User: The target is sequestosome-1-like from Dicentrarchus labrax: MPVQVHARLLGKNESVKEVRKFDVSQSFFHRNFAYFHTKIAEAFHLRKRFKLYYKDNDEMVVFSSDNELATALTTVQDNVFNVYIKVSEQSKSKPKPNNV

The starting nanobody, numbered sequentially along its chain, is: QVQLQESGGGLVQAGGSLRLSCTVSGRIPEPSALGWFRQAAGKGREFVAAMNEGLDFTYHTDSVKGRFTISKDSAKNTMYLQMNSLKPEDTAVYYCAHTSGVIALRRESYYDNWGQGTQVTVSS

Predicted complex (target, then binder):
């Protein structure tokens, strides 16, 4: 049975910037976090570090290993896996004060 | 095809311990998962704990964390639920179950094969 991944790239204040959906087999996830992370980077053309999150009881929970992915998958309903993406870098625009 | 049989249920005083066994007949494929569920009288069946076959992964529902431990002896093809510090609220029929999937392990509708259940009664 396929799993539909609903991936949402988040911006500031957790606003949704981009949504992508794709189907994978359930076996795709088995021992395969690193490949899943790579597939997300490719799909969204991400060139910076990013973290993956899932929601559990309205809490955003990071996952970054095979075991944490297995935990995330326990929350799946209706064969839909909701994943949220945050680029790890904070804002770069910290202007220097100019002759305050 | 996987067939499951629970054992080890019984009557125990609050604060006591029991170990439930789930003997699995047939080949357990990889990937797949095994889980424990329970049903108190007049209530729906609720998730207790699960483990993946072939991954060093276990997950326990919050109400049993620190008290219950799921494990497996592959040589005996038997899954266990060690239940410590038992409370009257743990009184239920306990079921083991199997799914050939790796998603939604907390949801009973994702499990394909079920045991017959074993009664656990915790007296106050």

Advisor: All structures and effects on binding here are computed, not measured.

User: What does L105F in the nanobody do?

Advisor: It is expected to hurt, so the starting design remains the parent, the best design so far on which each mutant is built. L105, in CDR3, only grazes the target's T74. With phenylalanine there is no reliable model of the complex. The rigid ring may be hard to accommodate, but so light an original contact explains little.

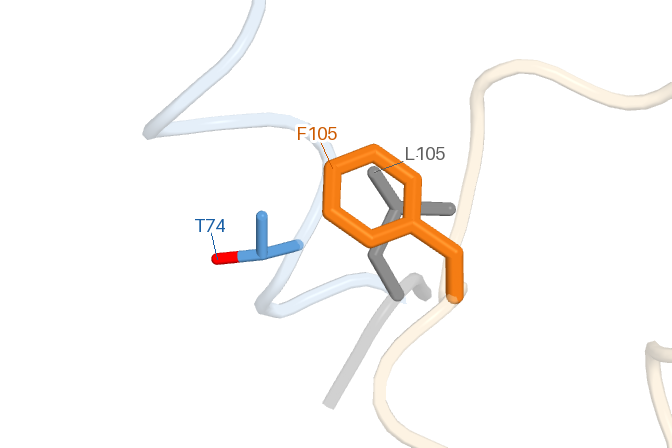
L105F beside target T74, with the old side chain in gray, the new one in orange and target residues in blue. Here and below, any dashes link polar atoms that lie close in one sampled model; some don't hold up in repeat predictions, and the text doesn't count them.

User: How about G54F with Y110N?

Advisor: Predicted affinity is much lower. In the parent, the backbone of G54 in CDR2 hydrogen-bonds to target R31, while Y110 in CDR3 lies against target N79 and hydrogen-bonds to it. The mutant cannot be placed with confidence. Phenylalanine restricts the backbone more than glycine does, and asparagine lacks tyrosine's reach, so either could be responsible.

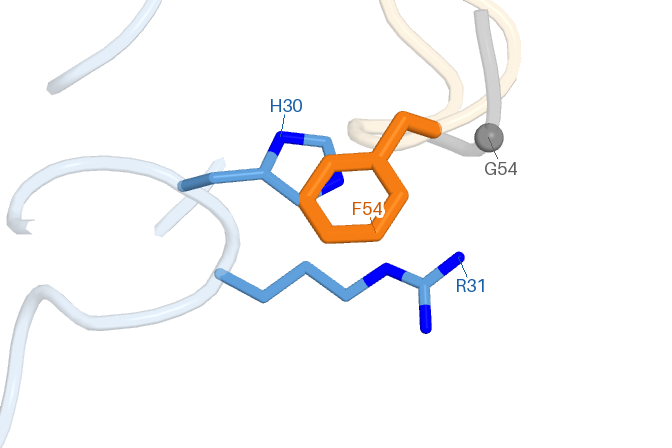
G54F near target H30 and R31, with the mutant laid onto the parent's pose.

User: And L55Q with F57L?

Advisor: This mutant is a far poorer predicted binder. In the parent's CDR2, L55 brushes target H30, R31, D66, N67 and A70, and F57 rests on the helical target residues A70 and T71. No dependable pose emerges for the mutant. Adding polarity at 55 or removing the flat ring at 57 may leave this surface less well covered.

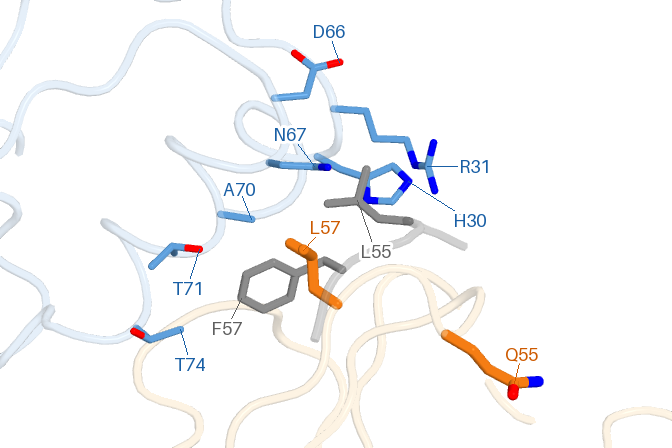
L55Q and F57L with target H30, R31, D66, N67, A70, T71 and T74.

User: What happens with A104Y?

Advisor: It is expected to hurt badly. A104 in CDR3 forms a backbone-to-backbone hydrogen bond with target L73 and sets its methyl group against target V76. Such a bond holds the chains close together, probably leaving little room for a ring, and the mutant has no convincing docked position.

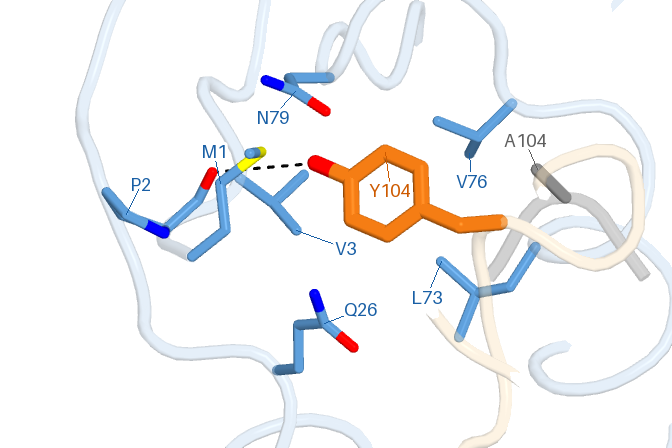
A104Y among target V3, Q26, L73, V76 and N79.

User: What about A104M?

Advisor: Predicted affinity is again far lower, with no trustworthy pose. Methionine is flexible and hydrophobic, yet it does not stand in for alanine beside target L73 and V76. Taken with tyrosine, this suggests that size is the limit here.

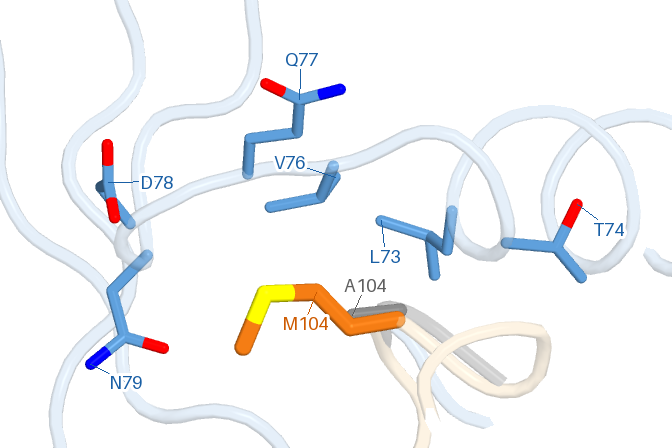
A104M next to target L73, T74, V76 and Q77.

User: How does G101D with L105I fare?

Advisor: The pair gives a much poorer predicted binder. These CDR3 positions make only light contact in the parent, G101 with target Q26 and L105 with target T74, and the mutant's placement is uncertain. The contacts do not explain so large a loss, though replacing glycine or adding a branch near the backbone could alter the loop's shape.

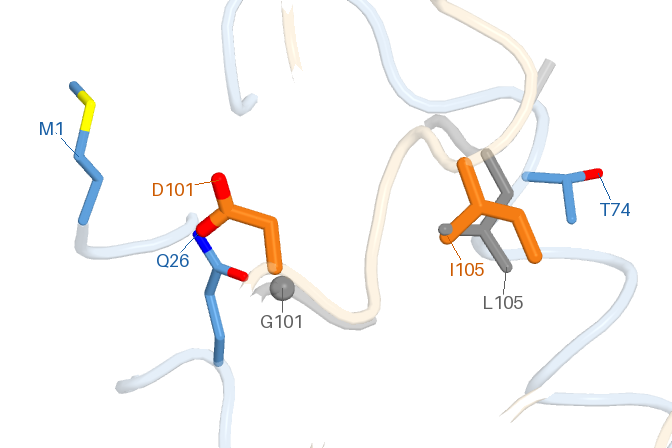
G101D and L105I with target M1, Q26 and T74.

User: What about F57Y with R107I?

Advisor: Together they are expected to hurt a great deal. The parent's F57 sits on target A70 and T71, and R107 in CDR3 leans on target Q77. Tyrosine adds a hydroxyl that needs a partner or water, while isoleucine puts a short nonpolar group by a polar loop. Without a reliable model of the mutant, neither can be singled out.

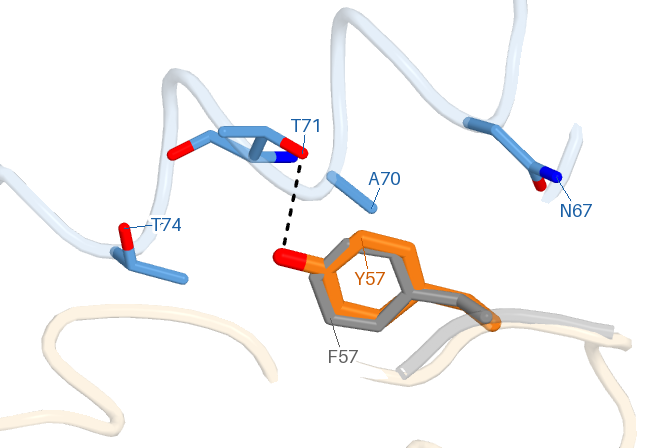
F57Y beside target N67, A70, T71 and T74.

User: What does P31S do?

Advisor: Predicted affinity is lower. P31 in CDR1 nestles against target S27 and H30, whereas the serine mutant finds no well-defined binding position. Proline offers both a nonpolar ring and a stiff backbone, and losing either may matter.

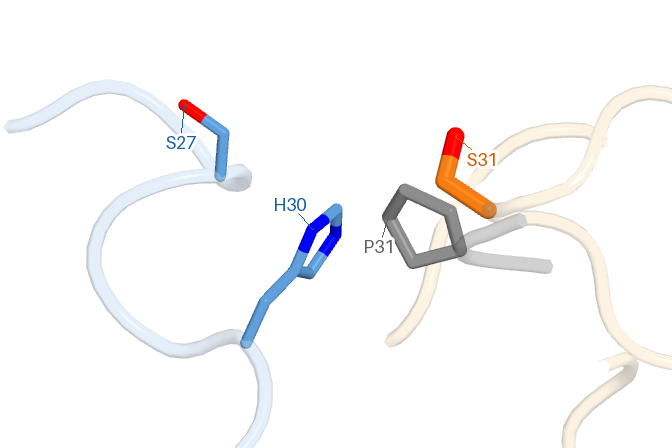
P31S alongside target S27 and H30.

User: And R106M with Y110F?

Advisor: That is a far poorer predicted binder. R106 in CDR3 forms a salt bridge with the target's D56 and both touches and hydrogen-bonds to target T74. Y110 hydrogen-bonds to the backbone and side chain of target N79. The mutations keep much of the bulk but remove the charge and hydroxyl, and no credible pose remains. Polar interactions therefore seem important at one or both sites.

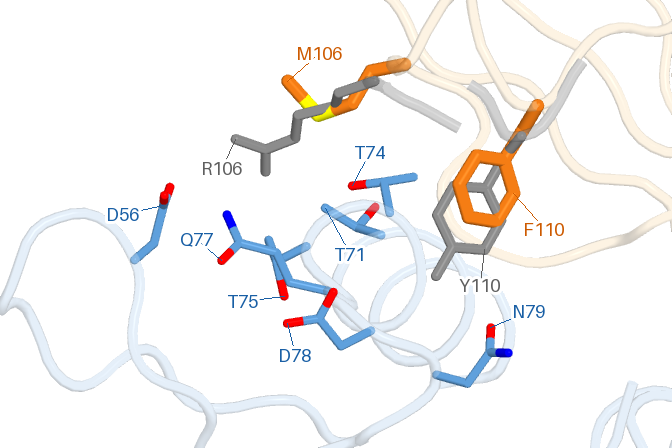
R106M and Y110F with target D56, T74, Q77 and N79.

User: What comes of F57Y with G101D?

Advisor: Predicted affinity is much lower. The parent has F57 on target A70 and T71 and G101 skimming target Q26, but the mutant's contacts cannot be assigned reliably. Each mutation also appears in an earlier unfavorable pair, and since neither is seen alone, the blame stays unresolved.

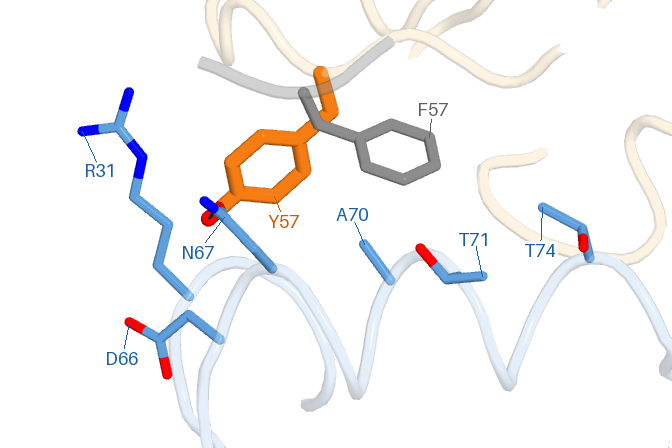
F57Y near target R31, D66, N67, A70, T71 and T74.

User: How about G101K?

Advisor: It is expected to hurt. Glycine hardly meets target Q26, and lysine leaves the complex poorly defined. With so little contact to lose, the cost may come from crowding or reduced backbone freedom in CDR3.

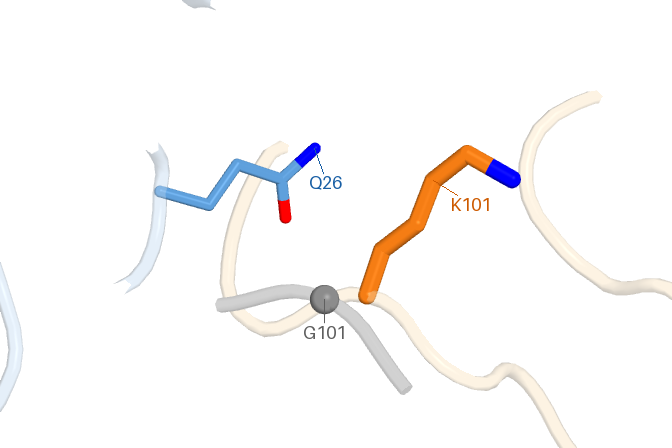
G101K beside target Q26.

User: What do L105Y and Y110W do together?

Advisor: They make a much poorer predicted binder, with no dependable pose. Tyrosine brings a ring to where L105 just reaches target T74, much like the unfavorable L105F. Tryptophan is larger than Y110 and lacks its hydroxyl for bonding to target N79. Both mutations could contribute.

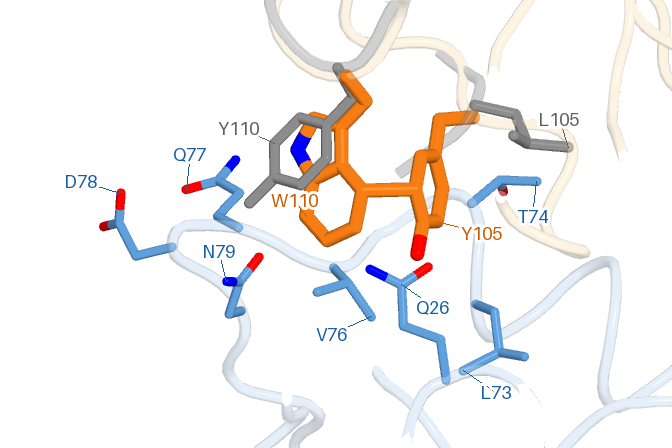
L105Y and Y110W laid onto the parent's pose, near target T74, V76, Q77 and N79.

User: What about L55M with I103V?

Advisor: Predicted affinity is higher, and this mutant becomes the parent. Where leucine only brushes the surface, M55 settles against target H30, R31, D66 and N67, perhaps because its unbranched chain adapts more easily. In CDR3, V103 keeps isoleucine's contacts with target V3, Q26, L73 and V76, gives up target N79, and gains a backbone hydrogen bond to target Q26. A shorter side chain may seat the loop better on this largely hydrophobic patch, but the two mutations' effects cannot be separated.

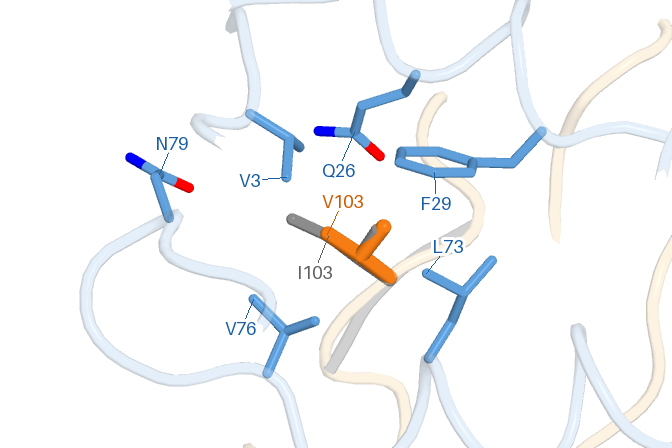
I103V among target V3, Q26, F29, L73, V76 and N79.

User: What does G101V do to this parent?

Advisor: It is expected to hurt severely. G101 still makes only glancing contact with target Q26, and the valine mutant cannot be positioned reliably. Since both charged and nonpolar replacements fare poorly, the loop plausibly depends on glycine's small size or flexibility.

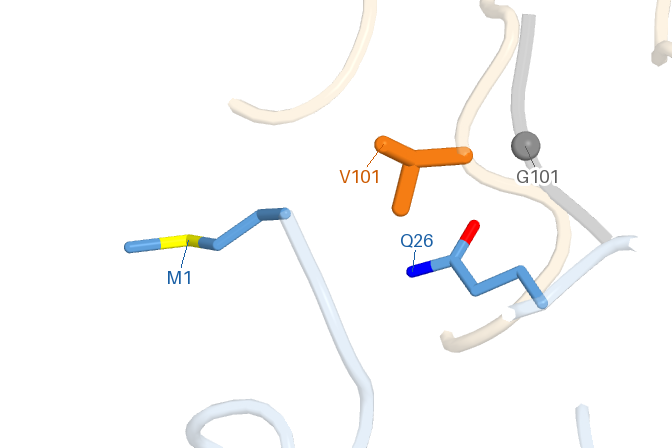
G101V near target M1 and Q26.

User: And V102I?

Advisor: This mutant is a better predicted binder and is carried forward as the parent. V102 in CDR3 contacts target Q26 and hydrogen-bonds to it through the backbone. Isoleucine preserves that and also reaches target F29 and H30. Its extra carbon appears to extend the nonpolar contact along the helix while keeping valine's branching next to the backbone.

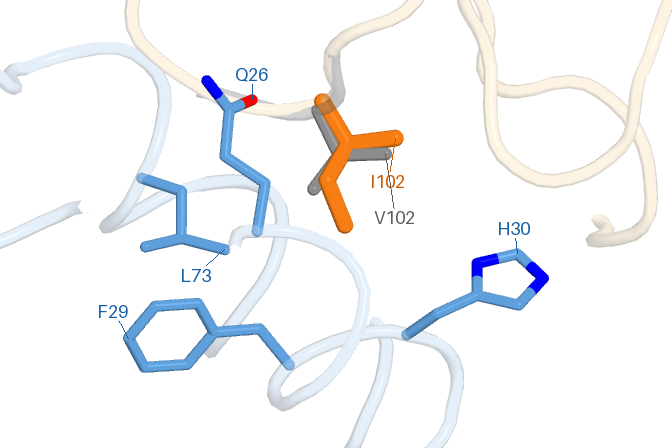
V102I with target Q26, F29, H30 and L73.

User: How does N52R with A104G fare?

Advisor: Predicted affinity is much higher, so both mutations join the parent. N52 in CDR2 lightly touches target A70, and R52 only skims target H30 and A70. G104 retains the backbone bond to target L73 but loses alanine's contact with target V76. Elsewhere, the nanobody's F57 gains contact with target T74, while its E30 loses a salt bridge to target R31 and its packing and hydrogen bond with target H30.

These contacts do not readily explain the gain. Glycine might let CDR3 settle more comfortably, consistent with the poor results for large residues at 104, but neither mutation can be credited alone.

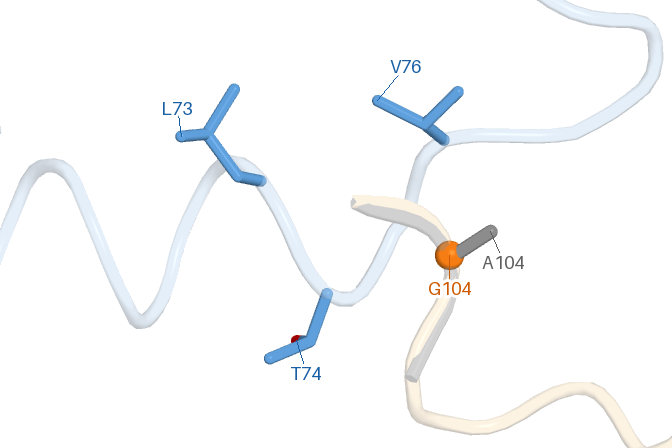
A104G beside target L73, T74 and V76.

User: What about P31I with I102L?

Advisor: They are expected to hurt greatly, so the parent stays. P31 rests on target H30, whereas I31 has no consistent target contact. L102 keeps the packing and backbone bond with target Q26 but no longer reaches target F29 and H30, and the nanobody's V103 loses its own backbone bond to Q26. Both sites loosen their hold on the same helix, which may account for the drop.

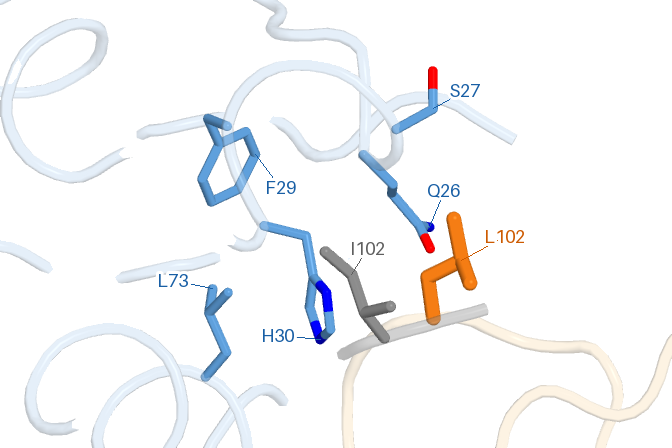
I102L with target Q26, S27, F29, H30 and L73.

User: What happens with L105M?

Advisor: It is a poorer predicted binder and is not kept. In this parent L105 lies firmly against target T74, while methionine only grazes it. The nanobody's G54 regains a backbone hydrogen bond to target R31, evidently without making up the difference. Leucine's compact, branched shape may fit here better than a longer chain or a ring.

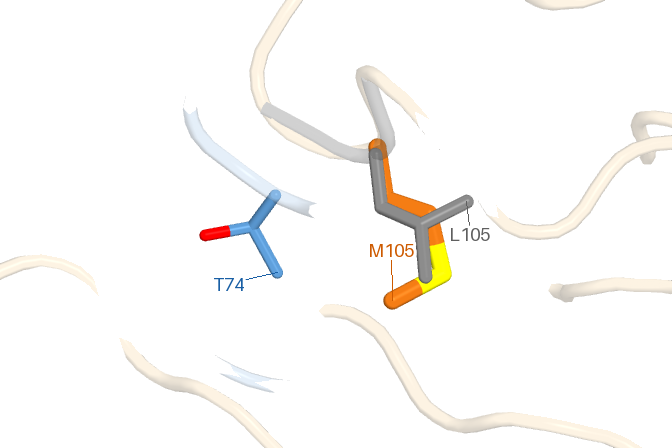
L105M next to target T74.

User: And I102S?

Advisor: Predicted affinity is far lower, and the parent stands. I102 covers target Q26, F29 and H30, while the serine mutant yields no reliable complex. Serine could in principle make the same backbone bond, so the loss probably reflects the missing hydrophobic bulk.

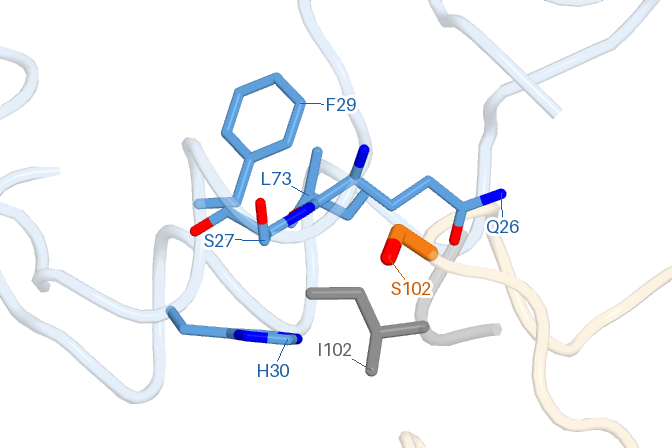
I102S laid onto the parent's pose, near target Q26, S27, F29, H30 and L73.

User: Which design is best overall?

Advisor: The one carrying N52R, L55M, V102I, I103V and A104G. It is a far better predicted binder than the starting nanobody, and its interface is modelled with confidence.

Its sequence is: QVQLQESGGGLVQAGGSLRLSCTVSGRIPEPSALGWFRQAAGKGREFVAAMREGMDFTYHTDSVKGRFTISKDSAKNTMYLQMNSLKPEDTAVYYCAHTSGIVGLRRESYYDNWGQGTQVTVSS

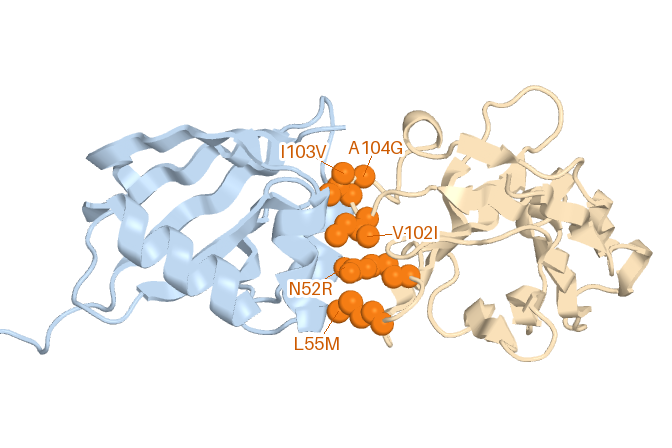
The whole final complex, with the target in pale blue, the nanobody in pale orange and the side chains that differ from the start as orange spheres.

User: What does this target want from a binder?

Advisor: The predictions favor a CDR3 with closely fitted aliphatic side chains: I102 against target Q26, F29 and H30, V103 against target V3, Q26, L73 and V76, and L105 on target T74. Backbone hydrogen bonds secure this stretch, from 102 and 103 to target Q26 and from 104 to target L73. Small residues suit 101 and 104, both glycine in the best design.

Polar groups carry the rest of the loop, with R106 pairing with target D56 and T74, R107 with target Q77, and Y110 with target N79. In CDR2, flexible M55 and aromatic F57 and Y59 cover the target helix from D66 to T74, and the backbone of the nanobody's D56 bonds to target N67. P31 in CDR1 adds contact with target H30. The preferences at 52, 55, 57, 103, 106, 107 and 110, and for glycine over alanine at 104, are less certain because they rest on paired mutations.

The predictions argue against bulk at 104, replacing glycine at 101, serine at 31 or 102, and a ring or methionine at 105. They also favor keeping the hydrogen-bonding groups of R106 and Y110.